# Variants of a nanobody against a TrmB domain protein

The target is a bacterial transcription regulator TrmB N-terminal domain-containing protein.

Target sequence: MNNDHAKPSMNQEIFKLGFGVETISVYLLCCGLTDQGAVISTKNLLGVWNGKPEALYEGIKILEERNILLKIISDLEDKSVYKLTDIKSWKP

Starting nanobody sequence: QVQLVESGGGLVQAGGSLRLSCAASGSTSSIFLRGWYRQAPGKQRELVAVIFLGVMTFYADSVEGRSTISSDNAKNTVYLQLSSLKPEDTAVYYCNAQVEGPRNPGLAAQYWGQGTQVTVSS

The predicted pose of the binder on its target:
Amino acid sequence: MNNDHAKPSMNQEIFKLGFGVETISVYLLCCGLTDQGAVISTKNLLGVWNGKPEALYEGIKILEERNILLKIISDLEDKSVYKLTDIKSWKP
Amino acid sequence: QVQLVESGGGLVQAGGSLRLSCAASGSTSSIFLRGWYRQAPGKQRELVAVIFLGVMTFYADSVEGRSTISSDNAKNTVYLQLSSLKPEDTAVYYCNAQVEGPRNPGLAAQYWGQGTQVTVSS
């Protein structure tokens, strides 16, 4: 559902970083959760992920390594919570 | 091994329209992202429009409302329709295709066309 009254969280720079399809898909799902006012959690991501869980976890790891996704709660594997960062923090 | 050939560039008056084409050949079945970038003299290359998984389109703010990206999968061709052209749109326009990389950490292999000049006169 497109919400024209709120700015989408998605930044088009994601397409310039050389990521594969799964990593871009994880990013877009994170943006979708944020735009819906939902928490970006491992549980919520697994709930909407259509691929193998391993690809989701690898996508999250790649996004964290580039400072696109920031872990803000928990060391537990299935209970981590993240937030999207500002473009200024991204590592190209 | 993907080859990209752009066409449709040229000289056009401000307010005019242009359609750019990018035909892909080679190993095209694994392309997941196709798009257009542009580079004006003295500026960095910037995204204009992309189509992800053949269906989801994204546009730079500078061309939103004035551009449409579309694809013809049977011809392995992606199009960029530009309208209401401004002198600021003058640039070399590059076609880009991204293919799932050969290594598993989710990196894409990128292929670029040689570029087509668009010049918008005032």

All structures here are computed, and every effect on binding is a prediction rather than a measurement.

Candidate 1. Given E100→D in the binder's CDR3, the variant is expected to bind about as well as the starting design. The shorter side chain lies against target V21 and hydrogen bonds to its backbone. Aspartate is still an acid, however, and still sits near target E22, so the like charges probably go on repelling each other. The starting design remains the best design so far.

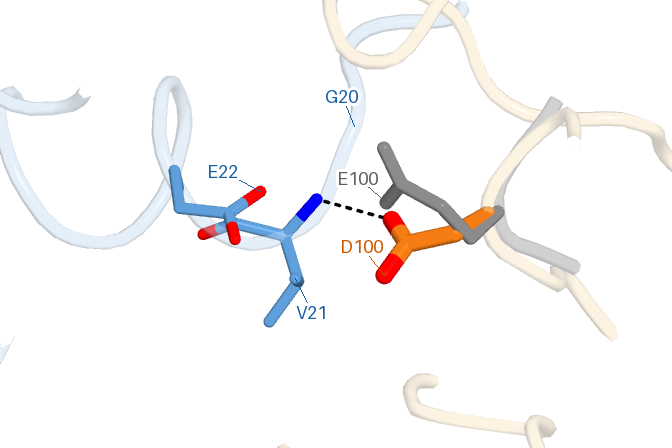
E100→D is shown with the old side chain in gray, the new one in orange, and target G20, V21 and E22 in blue. Each close-up shows one of several predicted models, with close polar atoms joined by dashes; the text goes by what most predictions agree on, which may be fewer bonds.

Candidate 2. When L33→Y in CDR1 and F58→W in CDR2 are applied, predicted binding weakens sharply. Both original side chains rest on target F15, and binder F58 also reaches target M10 and L28. The variant cannot be placed reliably on the target. Two larger side chains may overcrowd the space around F15, but their effects cannot be separated, and neither is kept.

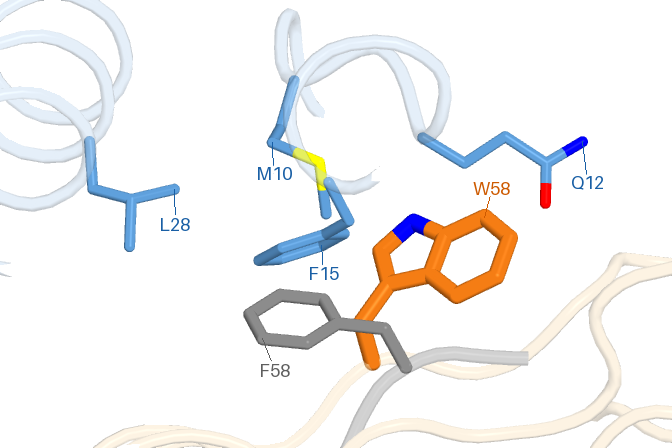
F58→W is shown beside target M10, Q12, F15 and L28.

Candidate 3. With F32→L in CDR1, the binder's hold on the target is predicted to loosen greatly. The original ring covers target G20 and V21, and without it the model finds no convincing bound arrangement. Glycine leaves its backbone exposed, and a flat ring plausibly covers such a surface better than a branched leucine does. The binder keeps F32.

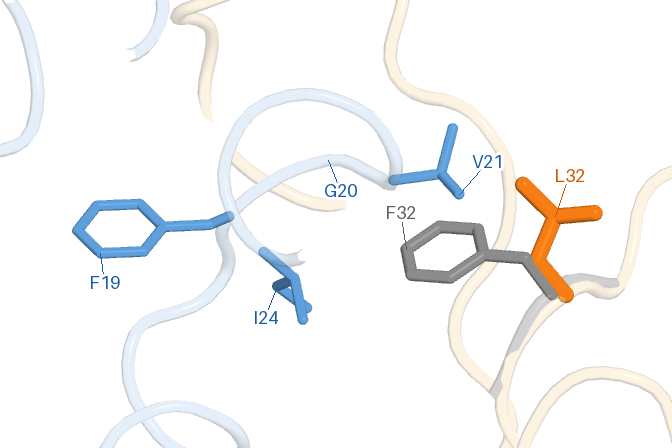
The F32→L variant is laid onto the earlier design's pose, with target F19, G20, V21 and I24.

Candidate 4. What F58→V and E100→W do together is reduce predicted binding. Valine replaces the ring that spans target M10, F15 and L28, while tryptophan exchanges the charge near target E22 for considerable bulk. The modelled complex is too uncertain to show new contacts. Lost hydrophobic coverage, an awkward tryptophan or both could be responsible, and the pair is set aside.

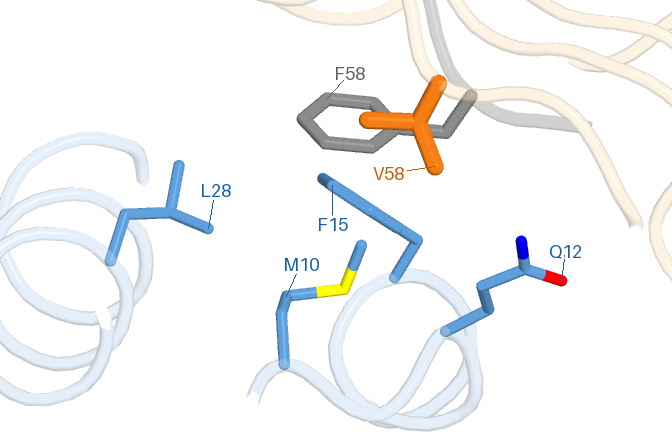
F58→V is shown beside target M10, Q12, F15 and L28.

Candidate 5. In the computational screen, L107→Y in CDR3 is predicted to strengthen binding. Leucine only grazes the target loop of G18, F19 and G20, whereas tyrosine settles against F19 and reaches I62 on a target helix. The backbone of neighboring binder G106 also gains a hydrogen bond to target T23. The longer aromatic side chain appears to engage a hydrophobic patch that leucine leaves largely unused. This becomes the best design so far.

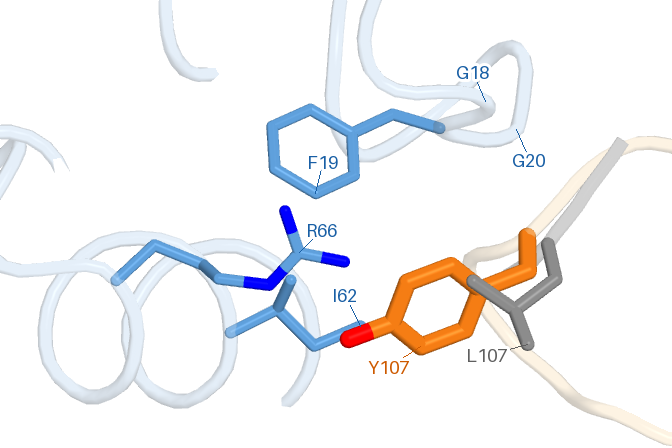
L107→Y is shown with target G18, F19, G20, I62 and R66.

Candidate 6. Given Y59→L in CDR2, the variant is expected to roughly equal the best design so far in binding. Either residue hydrogen bonds to target Q12 through its own backbone, which may be why the side chain matters little. Added contacts from binder L47 to target K16 and from binder F52 to target F15 bring no evident benefit. The mutation is not carried forward.

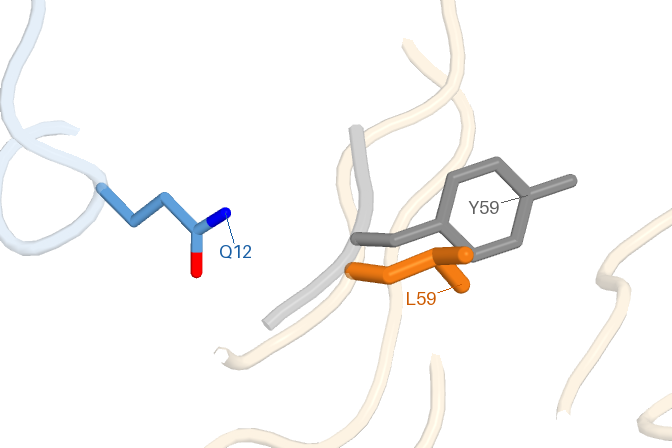
Y59→L is shown beside target Q12.

Candidate 7. When L53→F is applied in CDR2, modelled binding becomes much weaker. Both leucine and phenylalanine lie against target V21, so the contacts do not explain the loss. The rigid ring may be harder to accommodate there, though this is conjecture. The binder keeps L53.

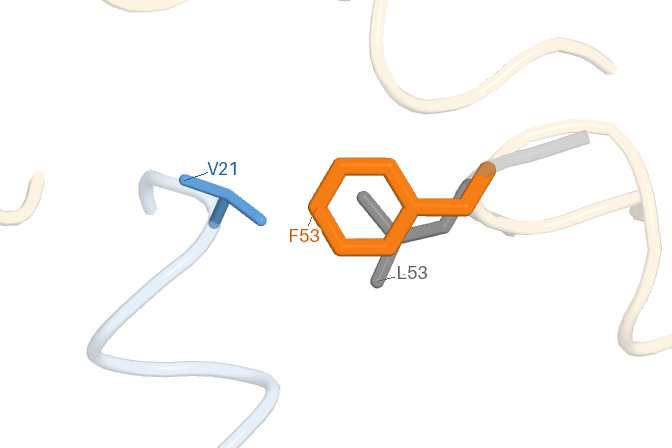
L53→F is shown beside target V21.

Candidate 8. With Q98→L and A108→V in CDR3, the binder's hold is predicted to loosen. Binder Q98 originally hydrogen bonds to the backbone of target F15, and binder A108 pairs backbone to backbone with target G18. Both bonds give way to nonpolar contacts, leucine with target F15 and valine with target G20 and V21. The binder also shifts, gaining contacts at target I24, S25 and L28 while losing others at F15, K16 and G20. The lost bonds may help set its orientation, although neither mutation can be singled out. Both are dropped.

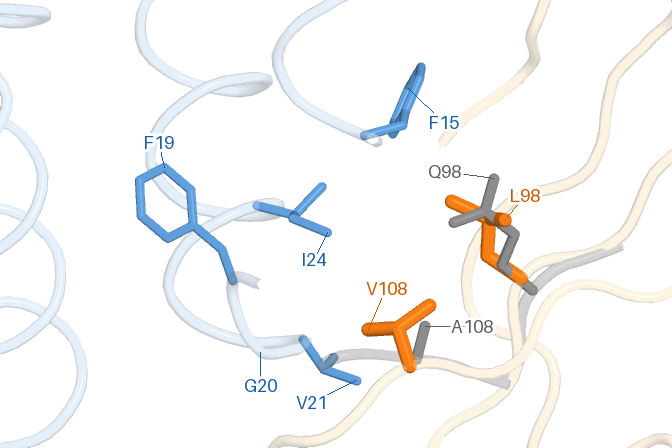
A108→V and Q98→L are shown with the old binder laid onto the new pose, beside target F15, F19, G20, V21 and I24.

Candidate 9. What F52→Y in CDR2 does is cut predicted binding severely. The ring keeps its contacts with target V21, I24 and L28, and tyrosine adds hydrogen bonds to the backbones of target V21 and S25 and to the S25 side chain. Binder F32 also reaches target I24. These gains do not account for the result. One possibility is that burying a hydroxyl costs more in lost hydration than the new bonds repay. Phenylalanine stays.

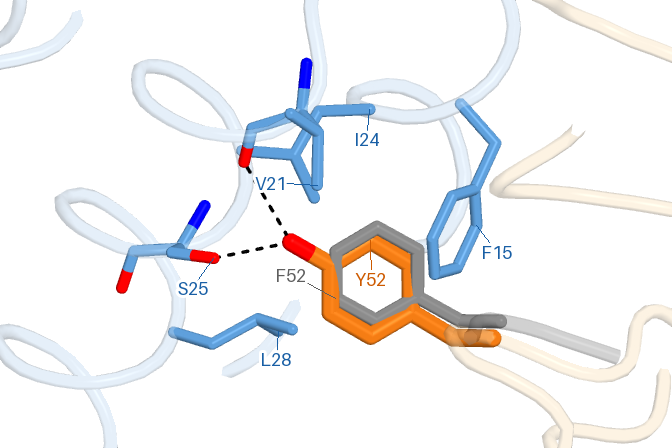
F52→Y is shown with target F15, V21, I24, S25 and L28.

Candidate 10. In the computational screen, L33→R with Y59→N is predicted to weaken binding greatly. Beforehand, binder L33 touches target F15 and the backbone of binder Y59 bonds to target Q12; afterward, no dependable complex emerges. A charged arginine in the hydrophobic cluster around F15 is a likely liability, but the asparagine may contribute too. Neither mutation is retained.

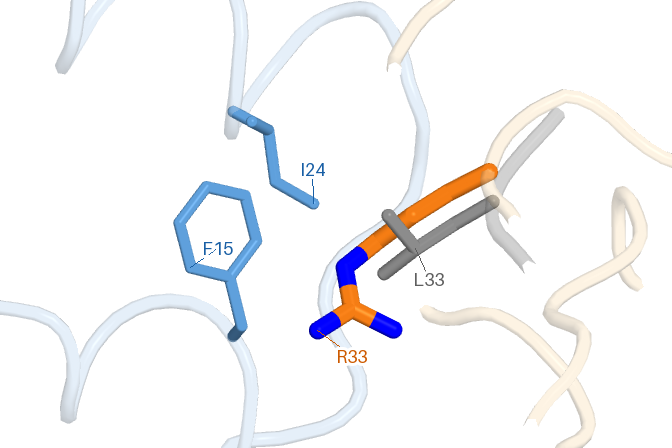
L33→R is shown beside target F15 and I24.

Candidate 11. Given A108→H and Q110→L in CDR3, the variant is expected to fall far short of the best design so far in binding. Binder A108 makes the backbone bond to target G18, while binder Q110 only brushes target K16 and G18. The variant's placement is uncertain. Histidine may be too large where the two backbones meet, though the leucine cannot be ruled out as a cause. Both are discarded.

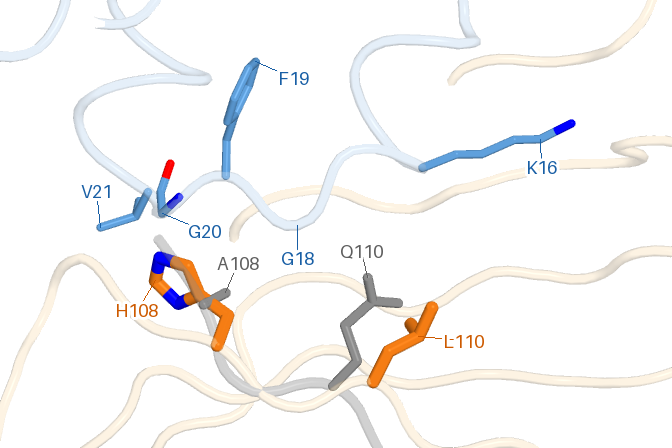
A108→H and Q110→L are shown with target K16, G18, F19, G20 and V21.

Candidate 12. When E100→N and A109→V are applied in CDR3, binding is predicted to strengthen. The glutamate touches target V21 but holds its charge near target E22. Neutral asparagine instead hydrogen bonds to E22 and to the V21 backbone, and rests against target G20. Binder F32 gains contact with target I24, and binder F52 with target F15. Binder position 109 makes no lasting contact before or after, so turning a repulsion into a hydrogen bond is the likelier explanation, although valine could act indirectly. Both mutations join Y107 in the best design so far.

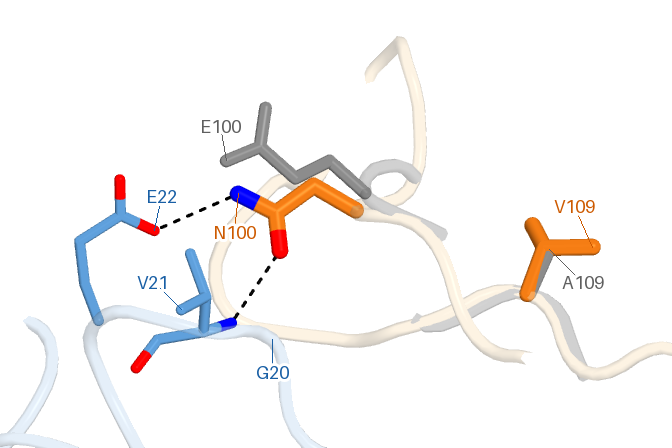
E100→N and A109→V are shown with target G20, V21 and E22.

Candidate 13. With N100→I in place, the binder's hold is expected to loosen. Isoleucine touches target V21 but loses the hydrogen bonds to its backbone and to target E22, and binder F32 parts from target I24. Since both side chains are neutral, the comparison suggests that asparagine offers useful polar bonding as well as freedom from negative charge. The binder keeps N100.

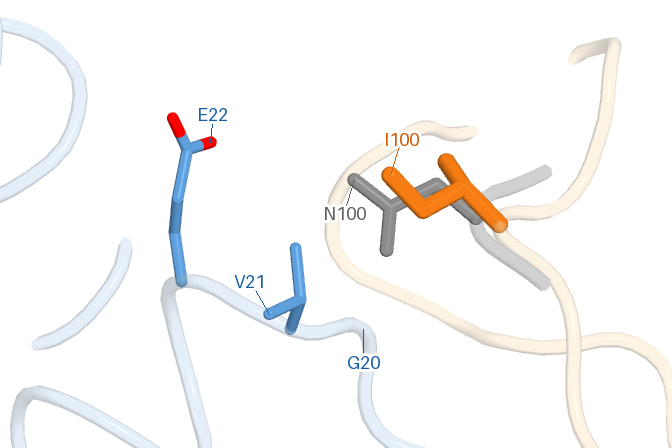
N100→I is shown with target G20, V21 and E22.

Candidate 14. What F52→M does is leave predicted binding about as it was. Methionine maintains contact with target I24 and L28 while giving up target F15 and V21. Read alongside the tyrosine variant, this suggests that the site cares more about a nonpolar side chain than an aromatic one. With no clear gain, the binder retains F52.

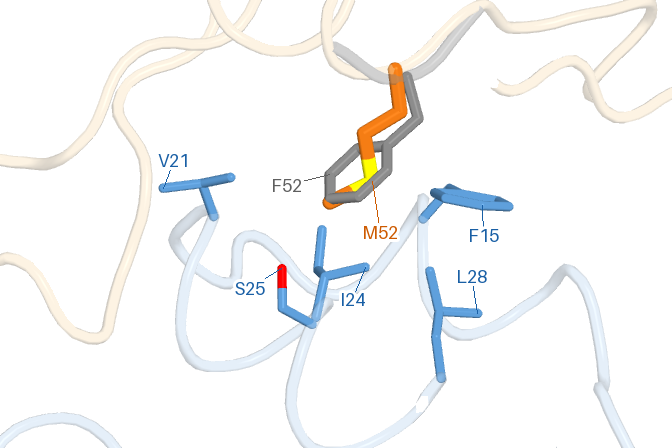
F52→M is shown with target F15, V21, I24, S25 and L28.

Candidate 15. In the computational screen, L33→V is predicted to weaken binding. Valine still touches target F15, so no lost partner explains the difference. Being shorter and branched closer to the backbone, it may fit less snugly against the ring. Leucine stays.

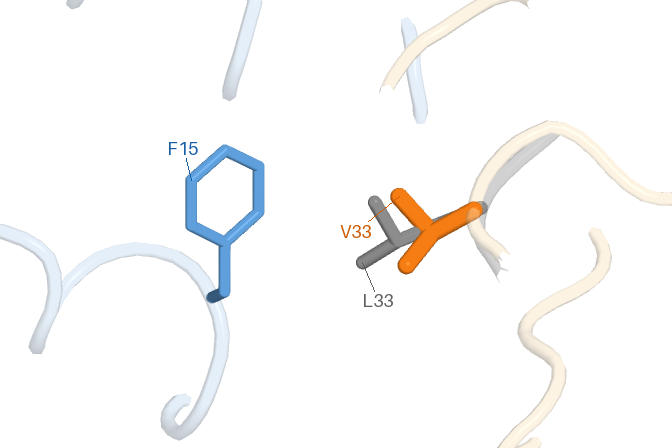
L33→V is shown beside target F15.

Candidate 16. Given N100→G and Y107→R, the variant is expected to bind far less well than the best design so far. Glycine gives up the contacts with target G20, V21 and E22. Arginine only skims the target loop from G18 to G20, losing the close fit against target F19 and I62, and the bond from binder G106 to target T23 disappears. Each mutation removes contacts, so their shares of the loss are unknown. Neither is kept.

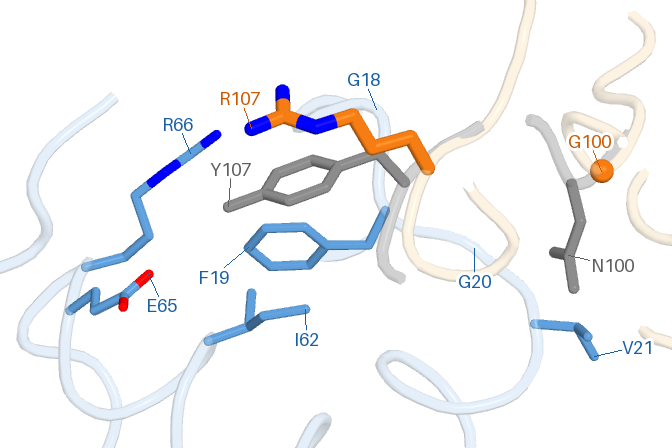
Y107→R and N100→G are shown with target G18, F19, G20, V21, I62, E65 and R66.

Candidate 17. When V55→I in CDR2 and A108→S in CDR3 are applied, binding is predicted to strengthen. Serine preserves the backbone pairing with target G18 and adds hydrogen bonds to the backbones of target G18 and F19. Neither residue at binder position 55 touches the target consistently. A small hydroxyl-bearing side chain seems well matched to this loop, although serine is not tested alone. Both mutations are carried forward.

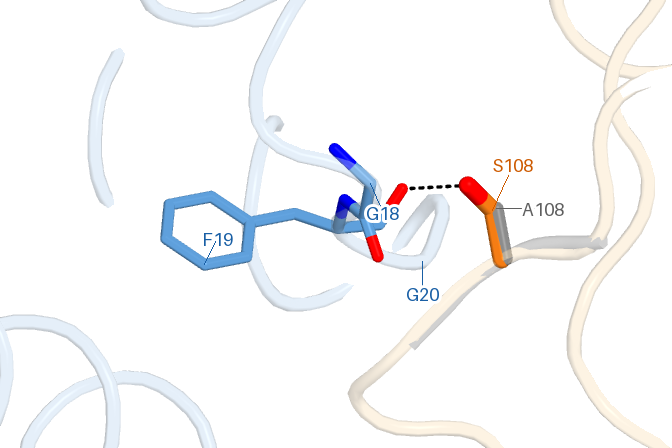
A108→S is shown with target G18, F19 and G20.

Candidate 17 is the best design overall. It carries V55→I, E100→N, L107→Y, A108→S and A109→V, has a confidently modelled interface, and is predicted to bind far better than the starting nanobody.

Final sequence: QVQLVESGGGLVQAGGSLRLSCAASGSTSSIFLRGWYRQAPGKQRELVAVIFLGIMTFYADSVEGRSTISSDNAKNTVYLQLSSLKPEDTAVYYCNAQVNGPRNPGYSVQYWGQGTQVTVSS

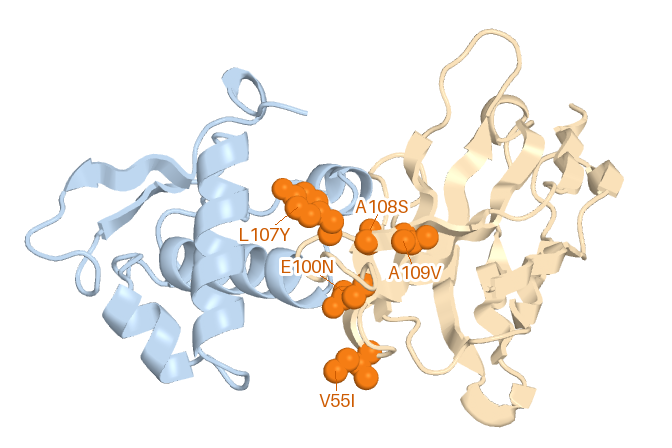
The whole final complex is shown with the target in pale blue, the binder in pale orange, and the side chains that differ from the start as orange spheres.

Against this target, the predictions favor a closely fitted nonpolar surface over the helical residues F15, V21, I24 and L28. Binder L33, L47, V50, F52 and F58 surround target F15, while binder F32, F52 and L53 cover target V21. Shape matters here: phenylalanine is preferred to leucine at binder position 32, leucine to valine at 33, and leucine to phenylalanine at 53. Position 52 accepts phenylalanine or methionine but disfavors tyrosine, despite its extra hydrogen bonds. Phenylalanine is the safest choice at 58, though its replacements appear only in paired mutations. Position 59 bonds through its backbone and tolerates leucine.

Along the target stretch from G18 to T23, the predictions favor a CDR3 that combines hydrogen bonds with an aromatic anchor. Tyrosine at binder position 107 supplies that anchor against target F19 and I62. Position 100 is best served by a neutral, polar side chain such as asparagine beside target E22, and 108 by a small one such as serine, with the bonds from binder Q98 and G106 preserved. The features to avoid are an acid or isoleucine at 100 and, on the less certain evidence of paired mutations, bulk at 108, a nonpolar residue at 98, and arginine at 33 or 107.